# Editing a helical minibinder against HsaB

The starting design is a 65-residue minibinder that lays two helices across strands and loops of its target, HsaB, the reductase subunit of a flavin-dependent monooxygenase from Mycobacteriales.

Target sequence: MTPRATPGAAMTGPRIPHDQTGPDDAGPSTENLRRVWGNFATGVAVVTAHDGRRPIGFTCQSVVSVSLDPPLMSFCPSRTSTTWPLAREVGALCINILAARQHDLCRQFAVSGTDKFRGVDWSPTHNGAPAIMGALAHIDGHMVSEHDAGDHTIVVASISALSAADDGTPLLFFRGGLSGLAD

Starting binder: MTKEERLELLYRILNGQIEWFGEVAEEFKKSGNPSEGQVAFYRLAKKANVKHVARYERWIEEAKA

Computed backbone of the complex, before any changes:
């Protein structure tokens, strides 16, 4: 089965020194995908929406800027996500780029089947999506399209407003762990 | 959430959607000679707008009931 989770699992087992050419050592196994892709450090975001009954949110590290004109972004929810289908139905979204101090909030929004917004301070953006207090940046958008891509989809969204805090440092995801910028 | 609070939020969502697509449509109109990418984006944005407006209007009617 192809992986459905954000990269971040620990490596398993050392490489055998004399077997350096086998396809299995360099192939796209789940272990190798997570280990190698983990070297591409990213920020971490919480994608939020509100359907008029409850706030909706999930942790996402696959957020990228796609286009400046028109202003577009993308992110890649898992097909097994129980939260993305709810946010998809809304279409109006906020990308909450997390600050270094928000590692607990990152974990809270990554756990399925819980009250993800317990104890979370937020206010609605112009498009109704929750803007989480203390985030490093907020990017407000509207879903435009969603494309099949194996065990995930690629969501394309328009950007309608954005802002960033004047100070603060990012929460980072690197080699399967949460960290911040070096002092 | 009270009925009134829920309706207020739903109208915010609907109005935000309408404003967003209004801006998209204005930018497309200003582009007198739009690129293939601009045309493709406009068509996708219009399709998404029709779908989402209909959904928000339905949610508002449900909330009023």
């Amino acid at each position: 089965m192809t992986p459905r989770a954000t990269p971040g699992a620990a490596m398993t087992g050392p490489r055998i020194p004399h077997d350096q050419t086998g396809p299995d050592d360099a192939g796209p196994s789940t272990e190798n995908l997570r280990r190698v892709w983990g070297n591409f450090a990213t920020g971490v975001a919480v994608v939020t929406a509100h359907d008029g009954r409850r706030p909706i949110g999930f942790t996402c590290q696959s957020v990228v800027s796609v286009s400046l004109d028109p202003p577009l972004m993308s992110f890649c929810p898992s097909r097994t996500s129980t939260t993305w289908p709810l946010a998809r139905e809304v279409g109006a979204l906020c990308i909450n780029i997390l600050a270094a101090r928000q590692h607990d909030l990152c974990r809270q929004f990554a756990v399925s089947g819980t009250d993800k917004f317990r104890g979370v301070d937020w206010s609605p953006t112009h498009n109704g999506a929750p803007a989480i207090m203390g985030a490093l940046a907020h990017i407000d958008g509207h879903m435009v399209s969603e494309h099949d891509a194996g065990d995930h989809t690629i969501v394309v969204a328009s950007i309608s407003a954005l802002s960033a805090a004047d100070d603060g440092t990012p929460l980072l995801f690197f080699r399967g762990g949460l960290s911040g910028l070096a002092d | 959430m009270t009925k009134e609070e829920r309706l207020e939020l739903l109208y915010r969502i609907l109005n935000g959607q309408i404003e967003w697509f209004g801006e998209v449509a204005e930018e497309f109109k200003k582009s007198g000679n739009p690129s293939e990418g601009q045309v493709a984006f406009y068509r996708l944005a219009k399709k998404a707008n029709v779908k989402h407006v209909a959904r928000y209007e339905r949610w508002i009617e449900e909330a009023k009931a």

The binder's first helix runs past target residues 50–53 and 124–128 and sets Trp20 against the target's His142, Val144 and Ser158. Its second helix places Phe41 and Leu44 beside that same valine, while its Arg55, Tyr56 and Trp59 gather around target Glu89 and Val90.

Every structure and every shift in binding described here is computed, and none has been checked by experiment. Each round edits the baseline, the best design so far.

## Round 1: p.Leu9Ile

Binder Leu9, in the first helix, rests against target His50 and Gly128. What happens when isoleucine moves the side chain's branch closer to the backbone?

The modelled interface improves, and p.Leu9Ile enters the baseline. Ile9 keeps target His50 and exchanges Gly128 for Gly52 and Pro124, so its shape may fit better between these two stretches of the target.

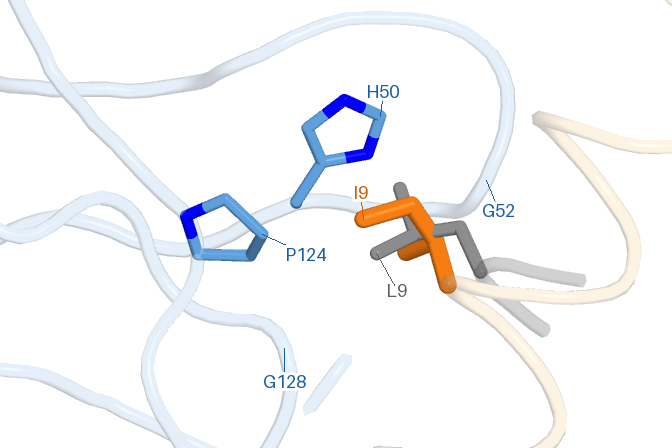
The p.Leu9Ile edit, with the old side chain gray, the new one orange, and target His50, Gly52, Pro124 and Gly128 blue. In every panel, a dashed line is a polar contact in that particular model; a bond that most other predictions lack is treated as absent in the text.

## Round 2: p.Arg6Tyr and p.Gln17Ser

In the first helix, binder Arg6 lies near another positive charge, target Arg53, while Gln17 grazes target His142. How do a neutral tyrosine and a short serine fare?

The design is far less likely to bind, by the model, and the baseline stays. No reliable bound arrangement emerges, so contacts cannot show which edit is responsible.

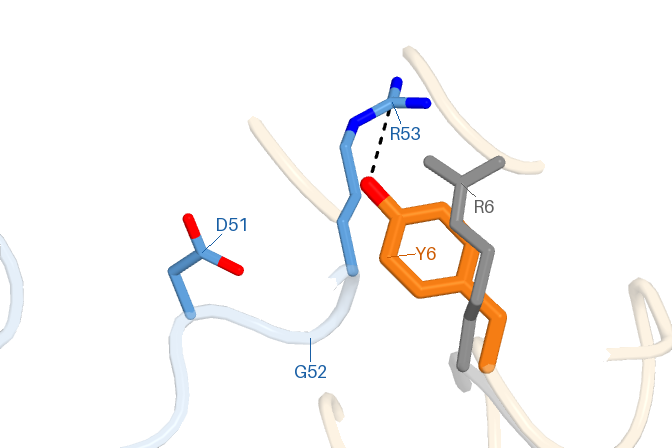
The p.Arg6Tyr edit beside target Asp51, Gly52 and Arg53.

## Round 3: p.Phe41Lys and p.Trp59Phe

Binder Phe41 covers target Pro70, Leu72 and Val144, and Trp59 leans on target Asp51 and Val90. Can lysine and a smaller ring take their places?

The pair is computed to be strongly unfavorable and is dropped. The binder cannot be placed with confidence. A charge on a nonpolar patch and a loss of ring surface are both plausible causes.

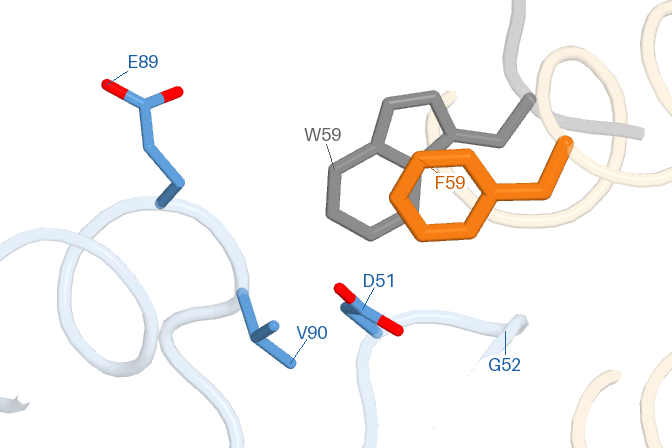
The p.Trp59Phe edit with target Asp51, Gly52, Glu89 and Val90.

## Round 4: p.Gly16Pro and p.Phe41Arg

Binder Gly16 only just reaches target His142, while Phe41 occupies its nonpolar patch. What follows from proline at the first site and arginine at the second?

The modelled interface deteriorates sharply, and neither edit is kept. Arg41 forms a salt bridge with target Asp69 and retains Pro70 but leaves Leu72 and Val144. Pro16 skims target His126, and binder Trp20 loses target His142 and Val144. Lost nonpolar contact, a helix distorted by proline, or both may be responsible.

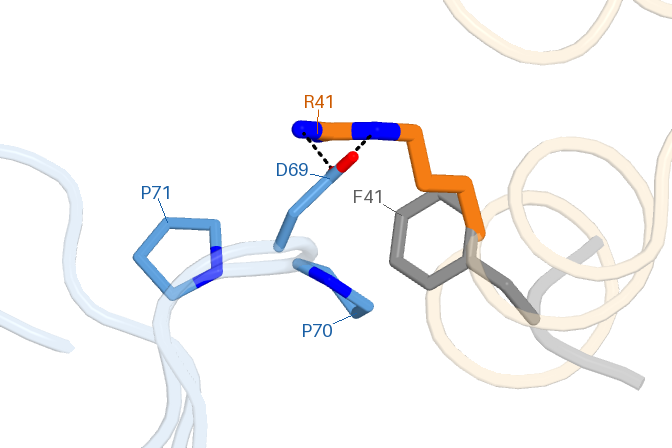
The p.Phe41Arg edit near target Asp69, Pro70 and Pro71, with the old binder laid onto the new pose.

## Round 5: p.Ala48Met

Binder Ala48, in the second helix, brushes target Met143 and Val144. Does a longer, flexible side chain make a difference?

Predicted binding is essentially unchanged, so alanine stays. Met48 makes the same faint contacts, suggesting that its extra length finds little to hold.

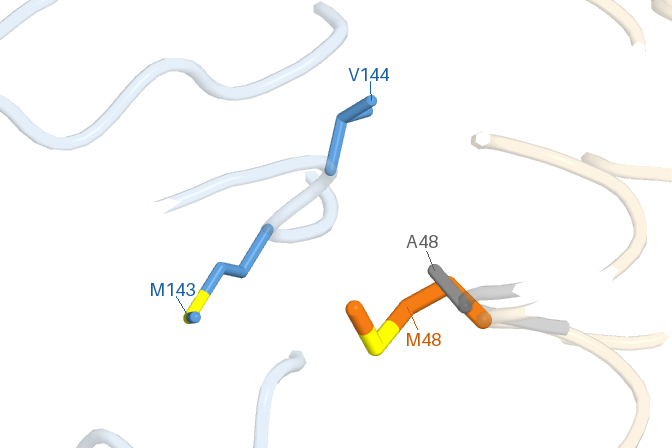
The p.Ala48Met edit opposite target Met143 and Val144.

## Round 6: p.Arg6Leu and p.Ile9Gln

Binder Arg6 neighbors target Arg53, and Ile9 nestles among target His50, Gly52 and Pro124. What if the first becomes nonpolar and the second polar?

The result is a much poorer predicted binder and is set aside. Without a dependable pose there are no new contacts to read. Glutamine may be costly to bury, but the loss of arginine could matter as much.

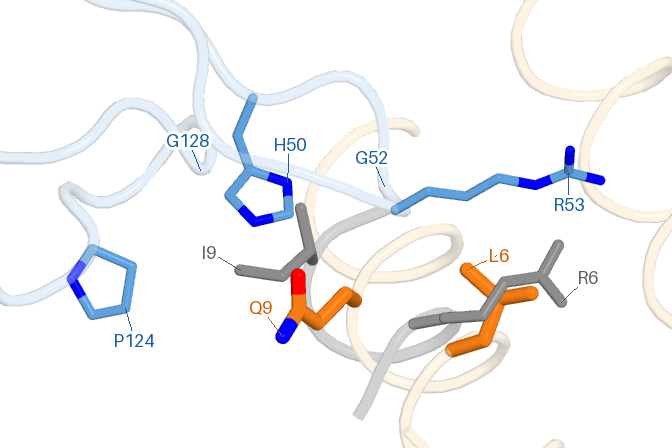
The p.Ile9Gln and p.Arg6Leu edits with target His50, Gly52, Arg53 and Pro124.

## Round 7: p.Ile13Leu and p.Ala40Lys

Binder Ile13, in the first helix, lightly touches target His50, Val90, Ala92, Asn127 and Gly128. Ala40, in the second, has no lasting target contact. What do leucine and lysine bring?

This design is more likely to bind, by the model, and both edits join the baseline. Leu13 settles against target Val90, while Lys40 finds no steady partner. The firmer nonpolar contact is a possible reason, though the two effects cannot be separated.

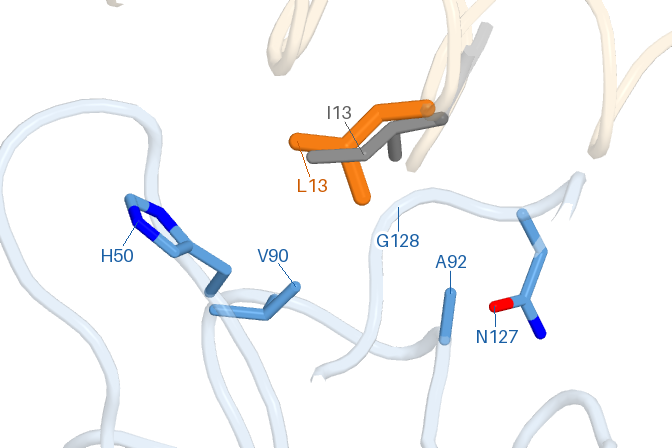
The p.Ile13Leu edit among target His50, Val90, Ala92, Asn127 and Gly128.

## Round 8: p.Gly16Tyr and p.Gln17Arg

Binder Gly16 skims target His126 and His142, and Gln17 also just reaches the latter. How does the interface respond to larger side chains at both sites?

The change is computed to be highly unfavorable, leaving the baseline as it was. Both new residues hydrogen-bond to target His142, and Tyr16 spreads over the surrounding surface. However, binder Trp20 loses target Val144 and its hydrogen bond to Ser158. The added bulk may dislodge a more valuable contact.

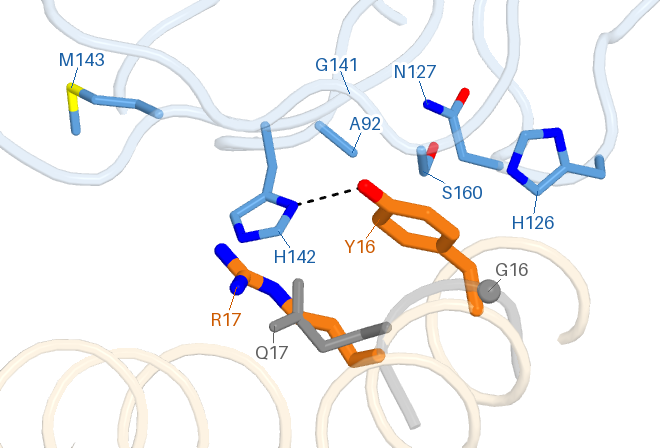
The p.Gly16Tyr and p.Gln17Arg edits with target Ala92, His126, Asn127, His142 and Ser160.

## Round 9: p.Arg12Asn

Binder Arg12, in the first helix, lies along target Pro124 and Gly128 and hydrogen-bonds to the backbone of Thr125. Can a shorter polar residue do that job?

The variant is a far poorer predicted binder, so arginine remains. Asn12 meets only target Asn127, and binder Leu44 loses target Val144. Asparagine probably lacks the reach for the backbone bond.

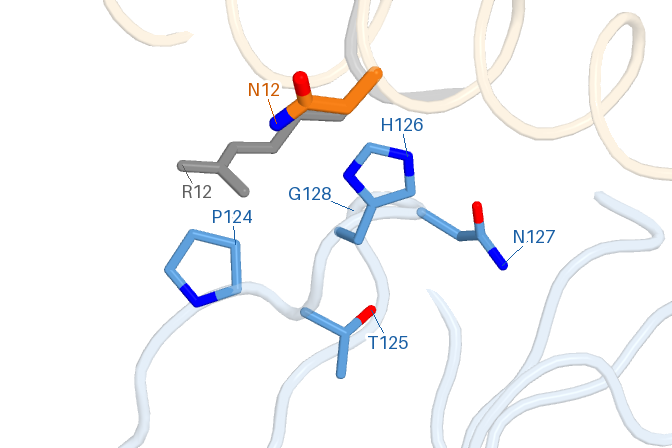
The p.Arg12Asn edit beside target Pro124 through Gly128.

## Round 10: p.Arg6Phe

Binder Arg6 sits against Gly52 in a target loop. What does an aromatic ring do here on its own?

The modelled interface deteriorates greatly, and the edit is discarded. Phe6 touches target His50, Gly52 and Arg53, while binder Met1 loses target Arg53. These contacts do not readily explain so large a drop.

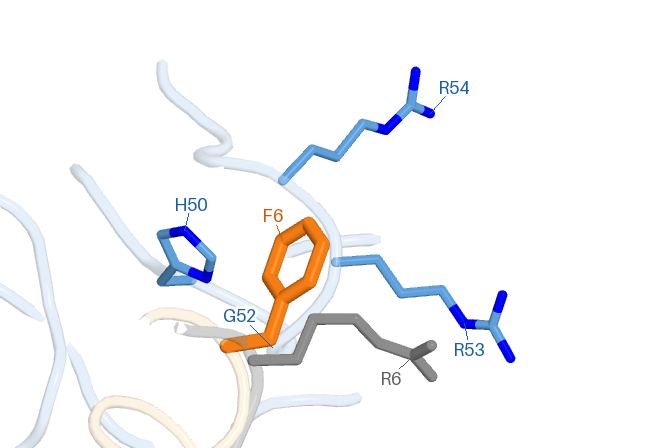
The p.Arg6Phe edit near target His50, Gly52, Arg53 and Arg54.

## Round 11: p.Arg12Ile

Binder Arg12 combines surface contact at target Pro124 and Gly128 with its bond to Thr125. Would a purely nonpolar side chain serve?

The edit is computed to be unfavorable and is not kept. Ile12 trades those partners for target Asn127. The setback is smaller than with asparagine, but both point to a need for arginine's reach and hydrogen bonding.

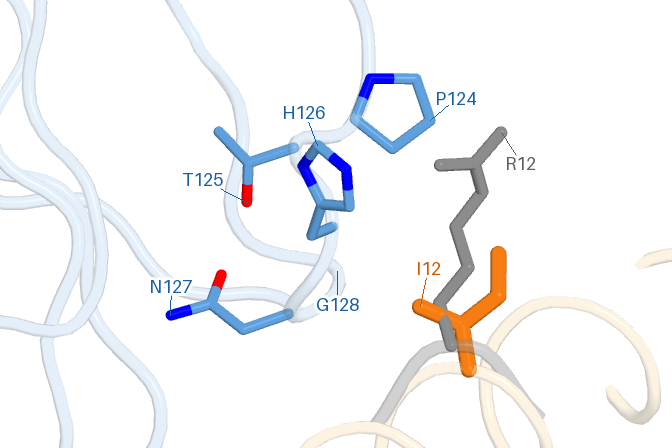
The p.Arg12Ile edit alongside target Pro124 through Gly128.

## Round 12: p.Gln17Ser and p.His52Arg

Binder Gln17 brushes target His142, and binder His52, in the second helix, contacts target Gly91. What comes of shortening one and lengthening the other?

The result is a better predicted binder, and both edits are carried forward. Arg52 keeps target Gly91 and adds a hydrogen bond to the backbone of Met143, while Ser17 remains peripheral. Binder Phe41 also gains target Ser158, and Trp59 gains target Glu89. The new bond may explain the improvement, but neither edit is tested alone.

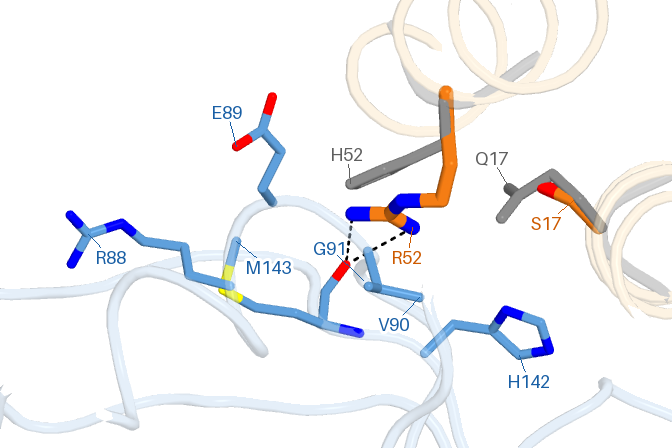
The p.His52Arg and p.Gln17Ser edits with target Glu89, Gly91, His142 and Met143.

## Round 13: p.Ile9Met and p.Leu13Ile

Binder Ile9 meets target His50, Gly52 and Pro124, and Leu13 meets target Val90. How does methionine at 9 combine with a return to isoleucine at 13?

The design is about as likely to bind, by the model, and the baseline holds. Met9 adds target Gly128 and Ile13 loses target Val90, which binder Tyr56 now rests against. These gains and losses may cancel.

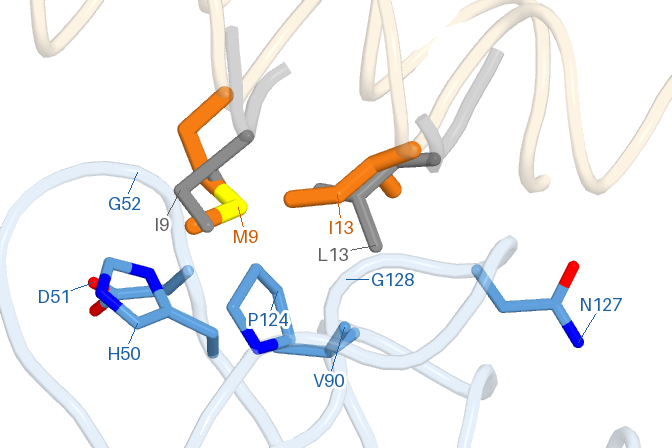
The p.Ile9Met and p.Leu13Ile edits among target His50, Gly52, Val90, Pro124 and Gly128.

## Round 14: p.Leu13Ile and p.Val50Glu

Binder Leu13 touches target Val90, whereas binder Val50, in the second helix, has no regular target partner. What if isoleucine at 13 comes with an acid at 50?

The modelled interface is roughly as good as before, and neither edit is adopted. This time Ile13 does hold target Val90, and binder Tyr56 again leans on it. Either isomer seems acceptable in this setting.

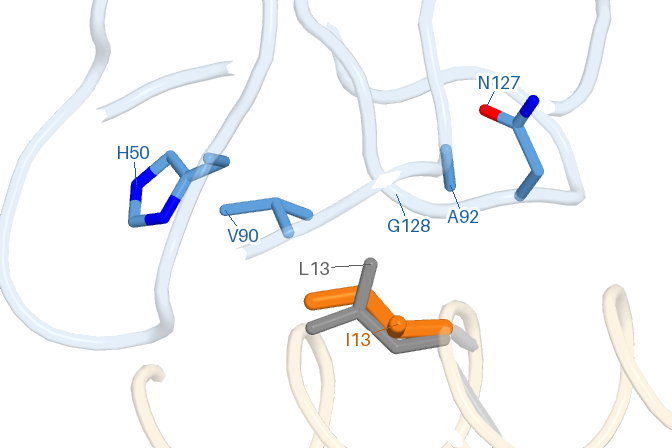
The p.Leu13Ile edit with target His50, Val90, Ala92, Asn127 and Gly128.

## Round 15: p.Arg6Lys and p.Ala48Leu

Binder Arg6 contacts target Gly52 near Arg53, and Ala48 grazes target Met143. What is the effect of keeping the charge at 6 with lysine while enlarging 48?

The pair is computed to be very unfavorable and is rejected. Lys6 scarcely reaches target Gly52. Leu48 gains target Val144 as binder Trp20 loses it, and Phe41 loses target Ser158. Leucine may crowd the aromatic residues, or lysine may be a poor substitute for arginine.

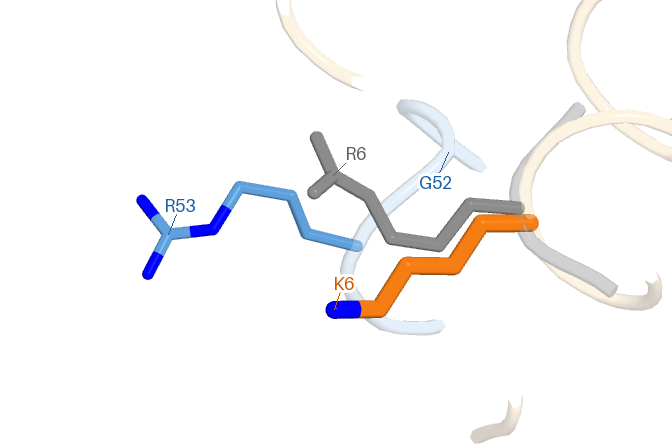
The p.Arg6Lys edit beside target Gly52 and Arg53.

## Round 16: p.Arg12Phe and p.Leu13Met

Binder Arg12 bonds to the backbone of target Thr125, and Leu13 rests on target Val90. How do phenylalanine and methionine compare?

The design is much less likely to bind, by the model, so the baseline stands. Phe12 lies against target Thr125, His126 and Gly128 without the hydrogen bond. Met13 shifts to target His50 and Asp51, and binder Ile9 loses target Gly52 and Pro124. Both the missing bond and the rearrangement could contribute.

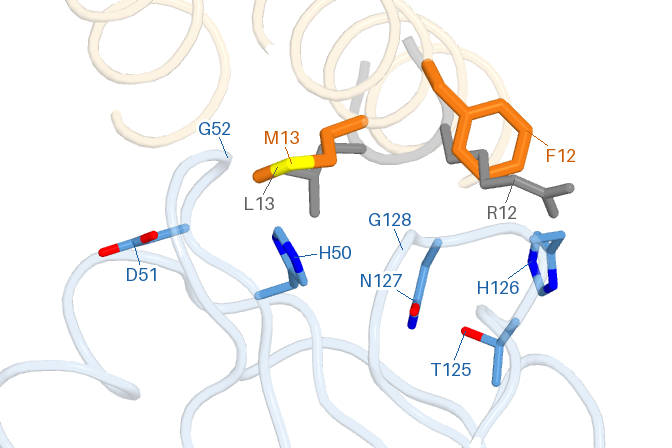
The p.Arg12Phe and p.Leu13Met edits with target His50, Asp51, Thr125, His126 and Gly128.

## Round 17: p.Arg52Asn and p.Tyr56Val

Binder Arg52 and Tyr56 hydrogen-bond to the target backbone at Met143 and Val90, respectively. What happens with shorter residues at both positions?

The modelled interface deteriorates severely, and both edits are dropped. Asn52 only brushes target Val90 and Gly91, and Val56 has no consistent contact. Losing the backbone bonds is the likely cause, though each edit's share is unknown.

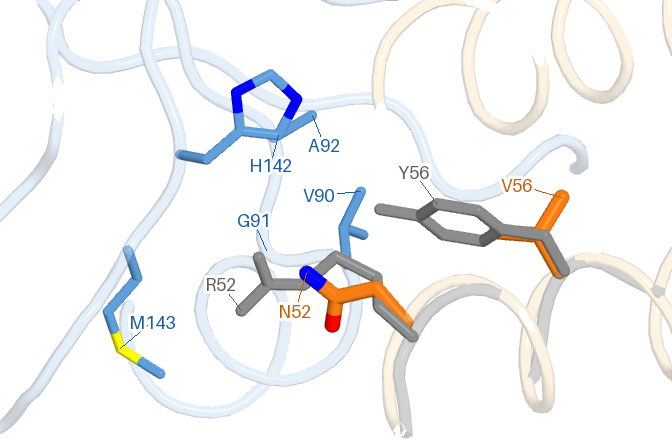
The p.Arg52Asn and p.Tyr56Val edits near target Val90, Gly91, His142 and Met143.

## The resulting design

The best design comes from round 12 and carries p.Leu9Ile, p.Ile13Leu, p.Gln17Ser, p.Ala40Lys and p.His52Arg. It is a far better predicted binder than the start, and its interface is modelled with confidence.

Final binder: MTKEERLEILYRLLNGSIEWFGEVAEEFKKSGNPSEGQVKFYRLAKKANVKRVARYERWIEEAKA

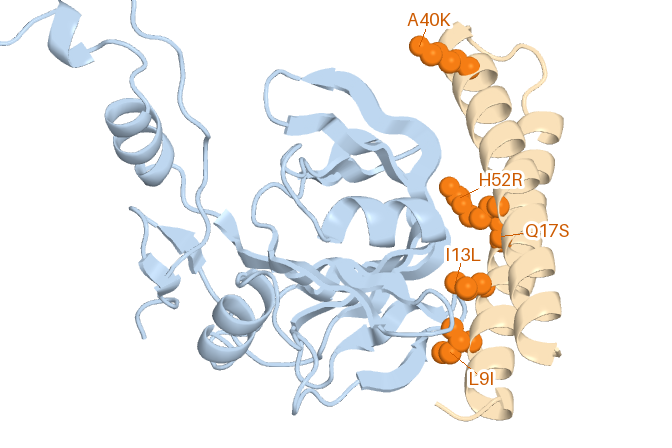
The whole final complex, with the target pale blue, the binder pale orange, and side chains that differ from the start as orange spheres.

## What HsaB wants from a binder

The predictions favor aromatic residues at binder positions 20 and 41, supported by Leu44, over the strand surface around target Val144. Every variant in which Trp20 loses that valine fares far worse, although each carries two edits. Medium-sized nonpolar residues suit binder positions 9 and 13, with isoleucine preferred to leucine at 9.

Around these contacts, the predictions favor long side chains that hydrogen-bond to the target's backbone: binder Arg12 to Thr125, Arg52 to Met143, Arg55 to Glu89 and Tyr56 to Val90. The evidence is most direct for Arg12. They also favor keeping binder Trp59 against target Asp51, Glu89 and Val90, and keeping binder Arg6 despite the positive charge next to it.

On the less certain evidence of paired edits, the predictions argue against charge at binder position 41, a polar residue at 9, proline or bulk at 16, and short residues at 52 and 56. Additional contacts are no guarantee of stronger predicted binding, especially when they displace existing ones.